Designing an antibody Fv against a bacterial plasmid stabilization system protein

This site posed a mixed chemical problem. Lysines, arginines and glutamates lay among hydrophobic side chains and exposed backbone, so a binder had to cover nonpolar surface without stranding charged groups away from water. The target was a bacterial plasmid stabilization system protein.

Target sequence: MRIEIKASFVKDLKTVPKDFREKITTVICTMEQASNLSNLTGIKKLKGYQNFYRIQVGAYRLGFVLEENTIVLVRFLHRKEIYRFFP

Starting Fv: VH: EVQLVESGGGLVKPGGSLRLSCAASGFTFSSYYMHWVRQTPEKRLEWVATIYHDGSGTYFPDSVKGRFTISRDNAKNSLYLQMNSLRAEDTAVYYCARGEMLGGLPIPRVMDVWGQGTTVTVSS VL: DIVMTQTPLSLSVTPGQPASISCKSSQRDRYPNVDPDVNWYLQKPGQSPQLLIYYADDRFSGVPDRFSGSGSGTDFTLKISRVEAEDVGVYYCMQGSDYPFTFGGGTKVEIK

All structures and outcomes here were computed predictions, and none was checked at the bench. Numbering runs sequentially along each chain and follows no antibody scheme. Binder residues carry a VH or VL prefix, and numbered residues without one belong to the target. Each mutation was made on the current lead, initially the starting Fv.

VH G57L replaced a CDR-H2 glycine that only grazed the target's Arg2. Swapping in leucine left an about equally good predicted binder, so it was not kept. The new side chain did rest against Arg2, but covering a flexible arginine may have been worth little.

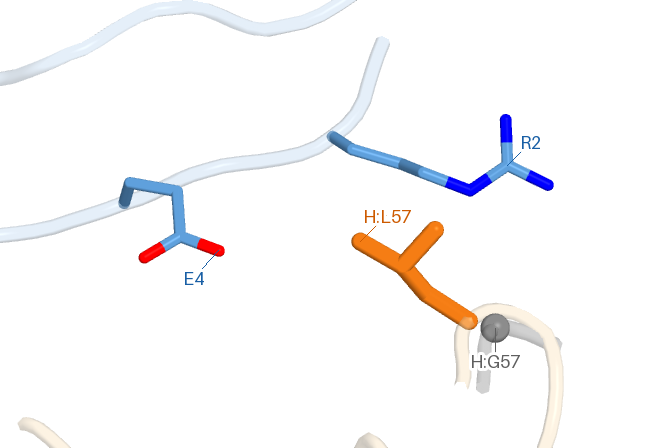
VH G57L near target Arg2 and Glu4, with the old side chain gray, the new one orange and target residues blue. Only one of the repeated predictions is pictured each time, with dashes for its possible hydrogen bonds; the text counts only contacts that most of the models share.

VH Y52H changed a CDR-H2 tyrosine that lay against Arg2. With this mutation made, the current lead remained the better predicted binder. The variant could not be placed reliably on the target, so its contacts offered no explanation.

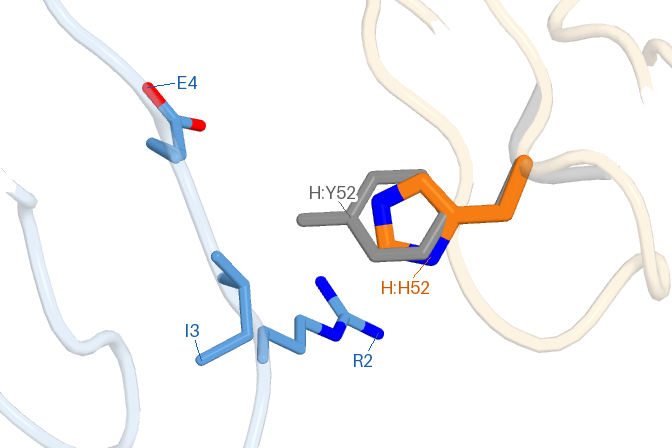
VH Y52H, overlaid on the earlier design's pose, with target Arg2, Ile3 and Glu4.

VL Y31L altered a CDR-L1 tyrosine that touched Lys6, Val65, Glu67 and Val72 and hydrogen-bonded to Glu67. The computed outcome was binding roughly on par with the current lead, which stayed. Leucine retained only the contacts with Lys6 and Val65, suggesting that some hydrophobic bulk sufficed here and the hydrogen bond was dispensable.

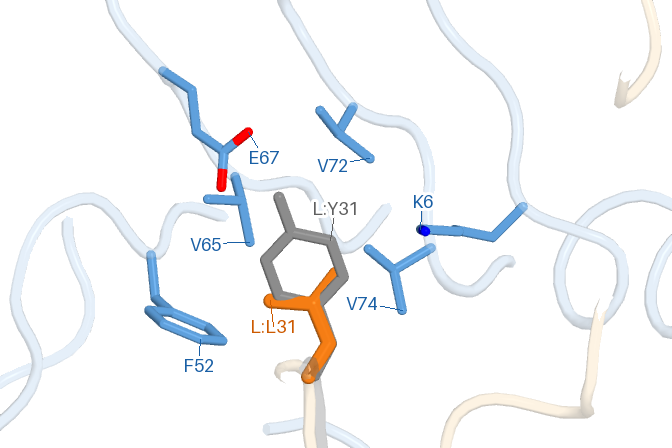
VL Y31L with target Lys6, Val65, Glu67 and Val72.

VL D37E lengthened a CDR-L1 aspartate that sat against Ala7 and hydrogen-bonded to its backbone. It yielded a binder predicted to grip far more firmly, which became the current lead. Glutamate kept both Ala7 interactions while adding packing and a salt bridge with Lys6, in the loop between a target strand and helix. The extra methylene probably let one carboxylate reach both partners. Elsewhere, VH Tyr52 and VH Tyr59 gained hydrogen bonds to Glu32 and Arg2 respectively, while VL Asn33 lost one to the Phe85 backbone.

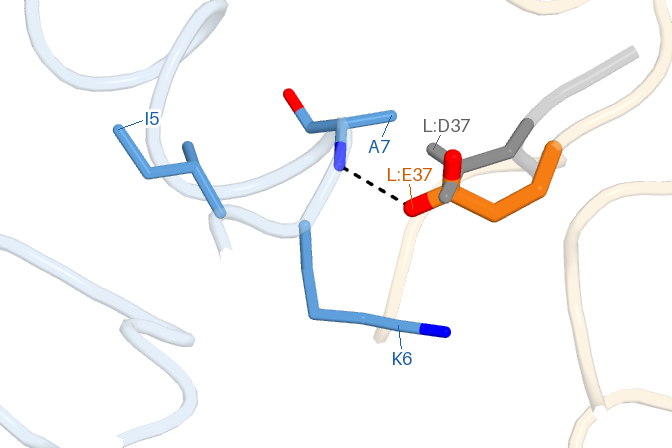
VL D37E with target Ile5, Lys6 and Ala7.

VH G103F put a ring on a CDR-H3 glycine that had no consistent contact with the target. For this variant, predicted binding improved, and the mutation was carried forward alongside VL D37E. Phenylalanine settled against Val10, Leu13, Lys14 and Arg21 on the target's helices. Lysine and arginine have long hydrocarbon stems, so these residues plausibly formed a nonpolar patch that glycine had left uncovered. A salt bridge from VL Asp58 to Lys11 also reappeared.

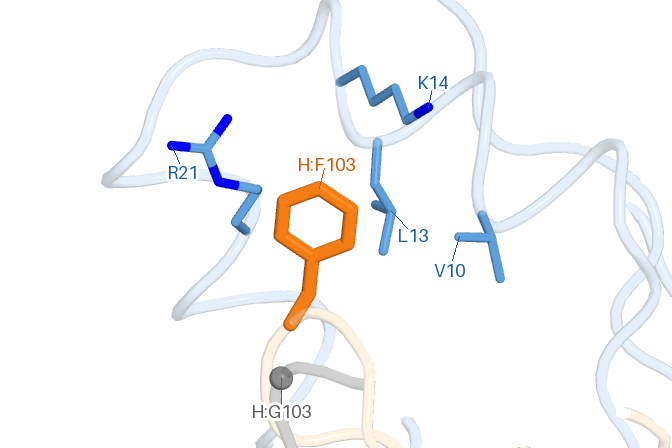
VH G103F with target Val10, Leu13, Lys14 and Arg21.

VL E37I replaced the glutamate that paired with Lys6 and bonded to the Ala7 backbone. Swapping in isoleucine left a much weaker predicted binder, and it was dropped. It still touched both residues but made neither polar interaction, so filling the space was apparently not enough. VH Tyr33 and VH Tyr52 also lost their hydrogen bonds to the Ile3 backbone.

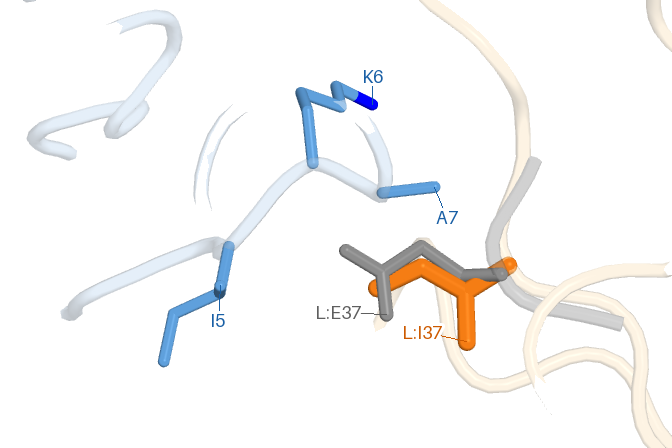
VL E37I with target Ile5, Lys6 and Ala7, the earlier binder overlaid on the new pose.

VH P106G removed a CDR-H3 proline that just brushed Ile5. Once it was made, the current lead was still expected to bind better. Glycine made no lasting contact, and VH Leu102 came away from Val10. Proline restricts the backbone whereas glycine frees it, so the proline may have held the loop in shape for its neighbors.

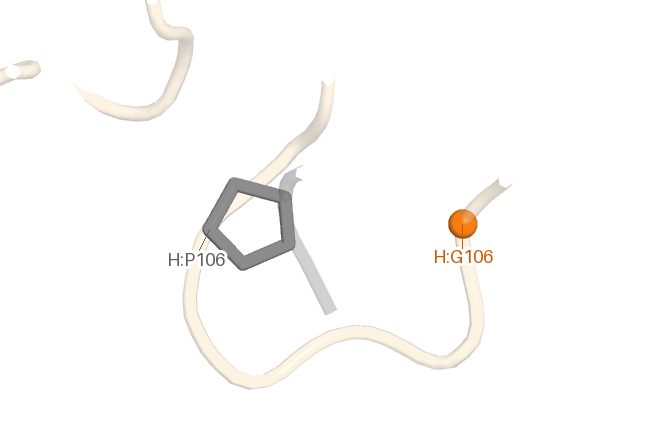
VH P106G, the earlier binder overlaid on the new pose, with no target residue near enough to draw.

VH I107W enlarged a CDR-H3 isoleucine that leaned on Ile5. The modelled result was looser binding than the current lead, so isoleucine stayed. Tryptophan touched the same residue and found no new partner. The contacts did not explain the drop, though a large rigid ring may have fitted less comfortably.

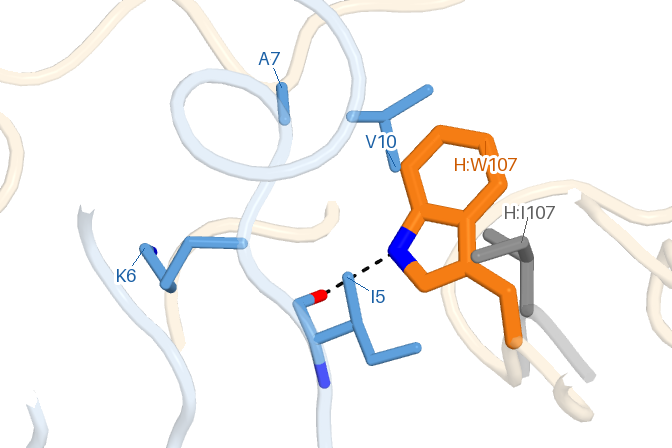
VH I107W with target Ile5, Lys6, Ala7 and Val10.

VL Y55S shortened a CDR-L2 tyrosine that covered Ala7, Val10 and Lys11 and hydrogen-bonded to Lys11 through its own backbone. This gave a less firm predicted grip and was set aside. Serine merely skimmed Ala7 and Lys11, and the hydrogen bond was gone. The broad ring was probably needed to span this face of the helix.

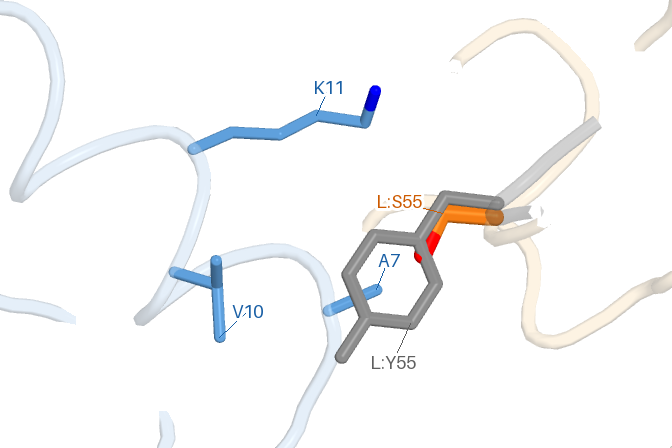
VL Y55S with target Ala7, Val10 and Lys11.

VL E37L exchanged the glutamate linking Lys6 and the Ala7 backbone for leucine. For this variant, computed binding deteriorated sharply, and glutamate was retained. Leucine touched only Ala7, and VH Tyr52 lost its hold on Ile3 and Glu32. VL Asp98 picked up a salt bridge to Lys6 without rescuing the design. Together with the aspartate and isoleucine results, this suggested that the exact placement of the carboxylate mattered.

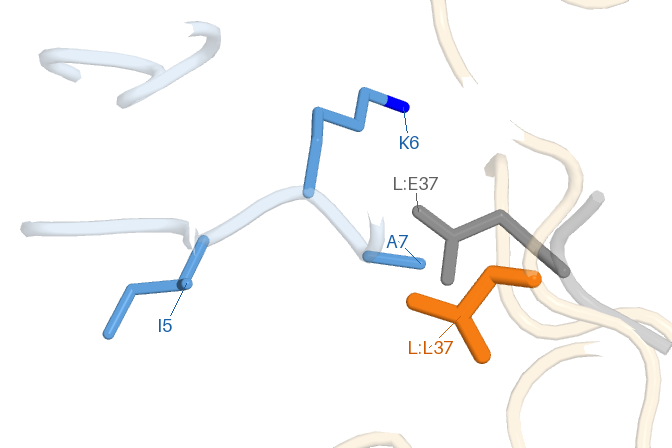
VL E37L with target Ile5, Lys6 and Ala7.

VL P32K changed a CDR-L1 proline that rested on Pro87 at the target's C-terminus. Swapping in lysine left predicted binding about as good, and the current lead stood. Lysine made only glancing contact with Phe85, and VL Asn33 lost its bond to the Pro87 backbone, while VL Val34 gained contact with Ser8. Either these changes offset one another or the Pro87 contacts contributed little.

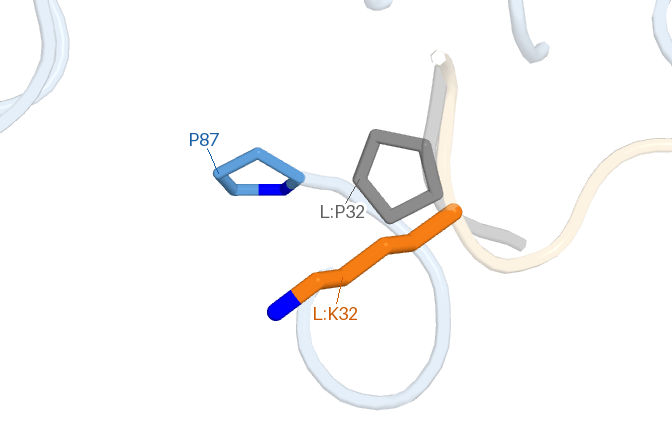
VL P32K with target Pro87.

VH Y33R replaced a CDR-H1 tyrosine that hydrogen-bonded to the Ile3 backbone. With arginine in place, the variant fell behind the current lead in predicted binding. Arginine kept that bond and added a salt bridge to Glu4, but VH Tyr52 and VH His53 lost their contacts with Glu32. The new ion pair seemingly failed to repay the disturbance to CDR-H2.

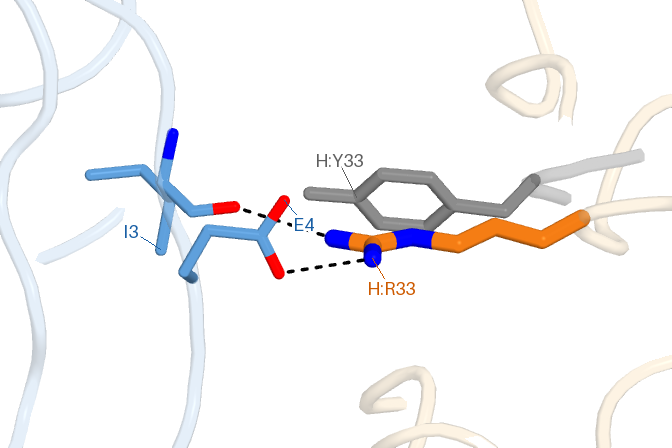
VH Y33R with target Ile3 and Glu4.

VL Y31N revisited the tyrosine that now lay against Lys6 and Val72 and bonded to Glu67. The prediction was a looser binder than the current lead, so tyrosine remained. Asparagine held no stable contact, and VL Pro32 slipped off Pro87. Since leucine had been tolerated in the starting design, the likely shortfall was nonpolar bulk.

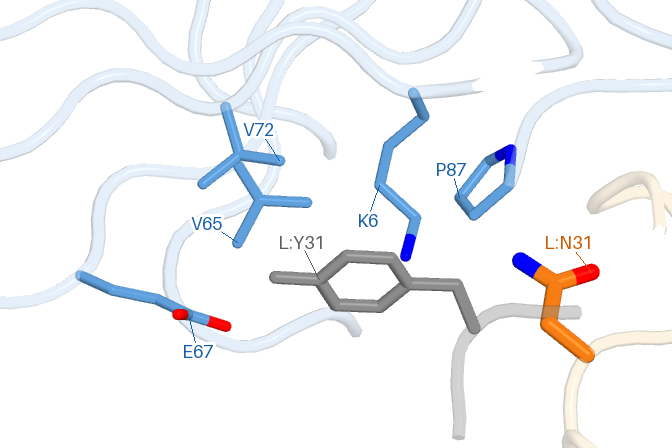
VL Y31N with target Lys6, Val65, Glu67, Val72 and Pro87.

VL D58E extended a CDR-L2 aspartate that formed salt bridges with Lys11 and Lys14. It yielded a binder expected to hold about as firmly and was not adopted. Glutamate kept the Lys14 bridge but traded the other for simple packing against Lys11. Aspartate already reached both lysines, so extra length presumably had little to offer.

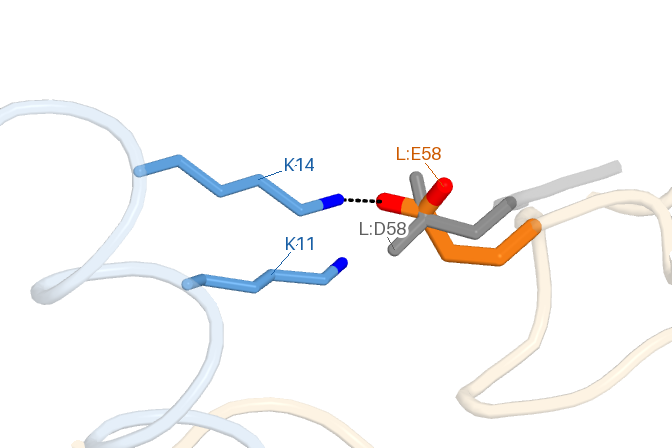
VL D58E with target Lys11 and Lys14.

VH Y33K substituted lysine for the tyrosine bonded to the Ile3 backbone. For this variant, modelled binding fell steeply, and it was discarded. Lysine paired with Glu4 but gave up the backbone bond, while VH Tyr52 lost both its own bond to Ile3 and its packing against Glu32. Arginine had preserved the Ile3 bonds, which may be why it cost less.

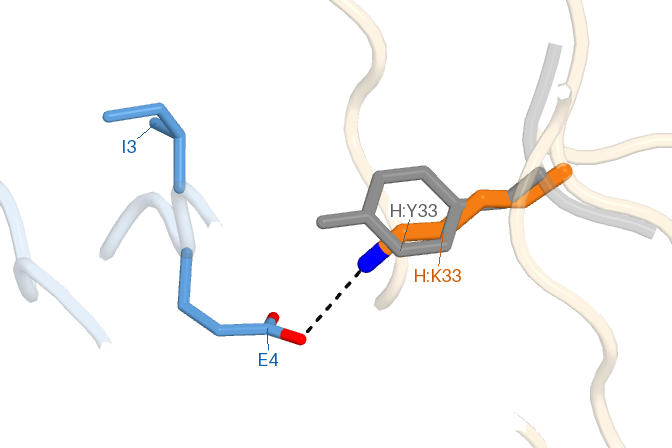
VH Y33K with target Ile3 and Glu4.

VL N33W replaced a CDR-L1 asparagine that touched Phe85, hydrogen-bonded to the Pro87 backbone and used its own backbone to bond with Arg75. Swapping in tryptophan left a weaker predicted binder, and the current lead was unchanged. The ring lay against Phe52 and kept none of those interactions, and VL Pro32 also left Pro87. One aromatic contact apparently could not replace that small polar network.

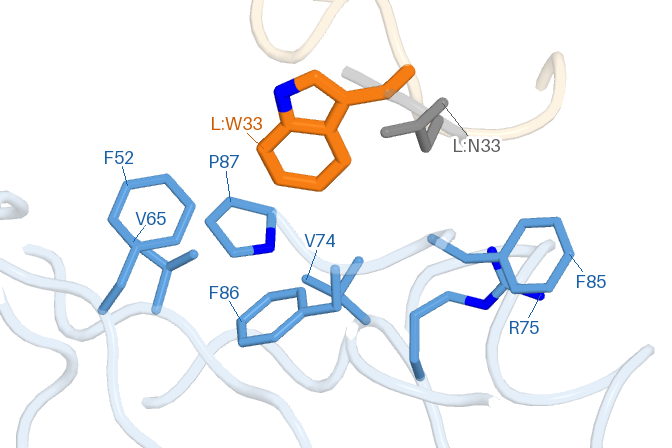
VL N33W with target Phe52, Arg75, Phe85 and Pro87.

The best design overall carried VL D37E and VH G103F. It was predicted to bind far better than the starting Fv, with moderate confidence in the modelled interface.

Final sequence: VH: EVQLVESGGGLVKPGGSLRLSCAASGFTFSSYYMHWVRQTPEKRLEWVATIYHDGSGTYFPDSVKGRFTISRDNAKNSLYLQMNSLRAEDTAVYYCARGEMLFGLPIPRVMDVWGQGTTVTVSS VL: DIVMTQTPLSLSVTPGQPASISCKSSQRDRYPNVDPEVNWYLQKPGQSPQLLIYYADDRFSGVPDRFSGSGSGTDFTLKISRVEAEDVGVYYCMQGSDYPFTFGGGTKVEIK

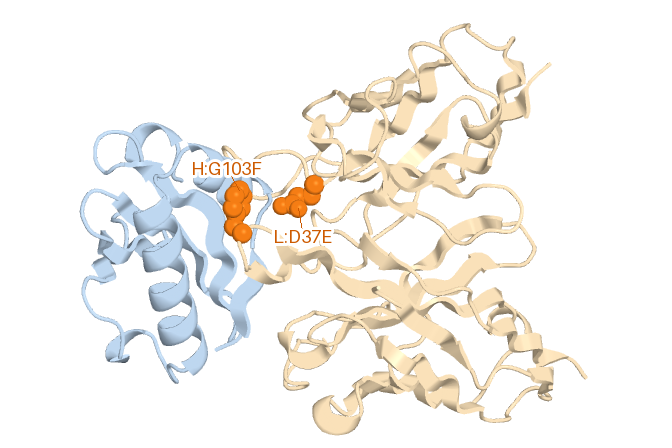
The whole final complex, with the target pale blue, the binder pale orange and the VL D37E and VH G103F side chains as orange spheres.

Above all, the predictions favored glutamate at VL 37, long enough to engage both Lys6 and the Ala7 backbone. Next came phenylalanine at VH 103, covering the helical patch around Val10 and Leu13. They also favored keeping a broad ring at VL 55, tyrosine or leucine at VL 31, asparagine at VL 33, tyrosines at VH 33 and VH 52 beside the target's first strand, and proline and isoleucine at VH 106 and VH 107. Either acid served at VL 58, and VH 57 and VL 32 tolerated the substitutions tried.

The changes to avoid, by these predictions, were aliphatic residues at VL 37, positive charges at VH 33, small polar replacements for the interface tyrosines, glycine at VH 106, and tryptophan at VH 107 or VL 33. The favored mutations added a salt bridge or nonpolar packing while leaving the surrounding contacts largely intact.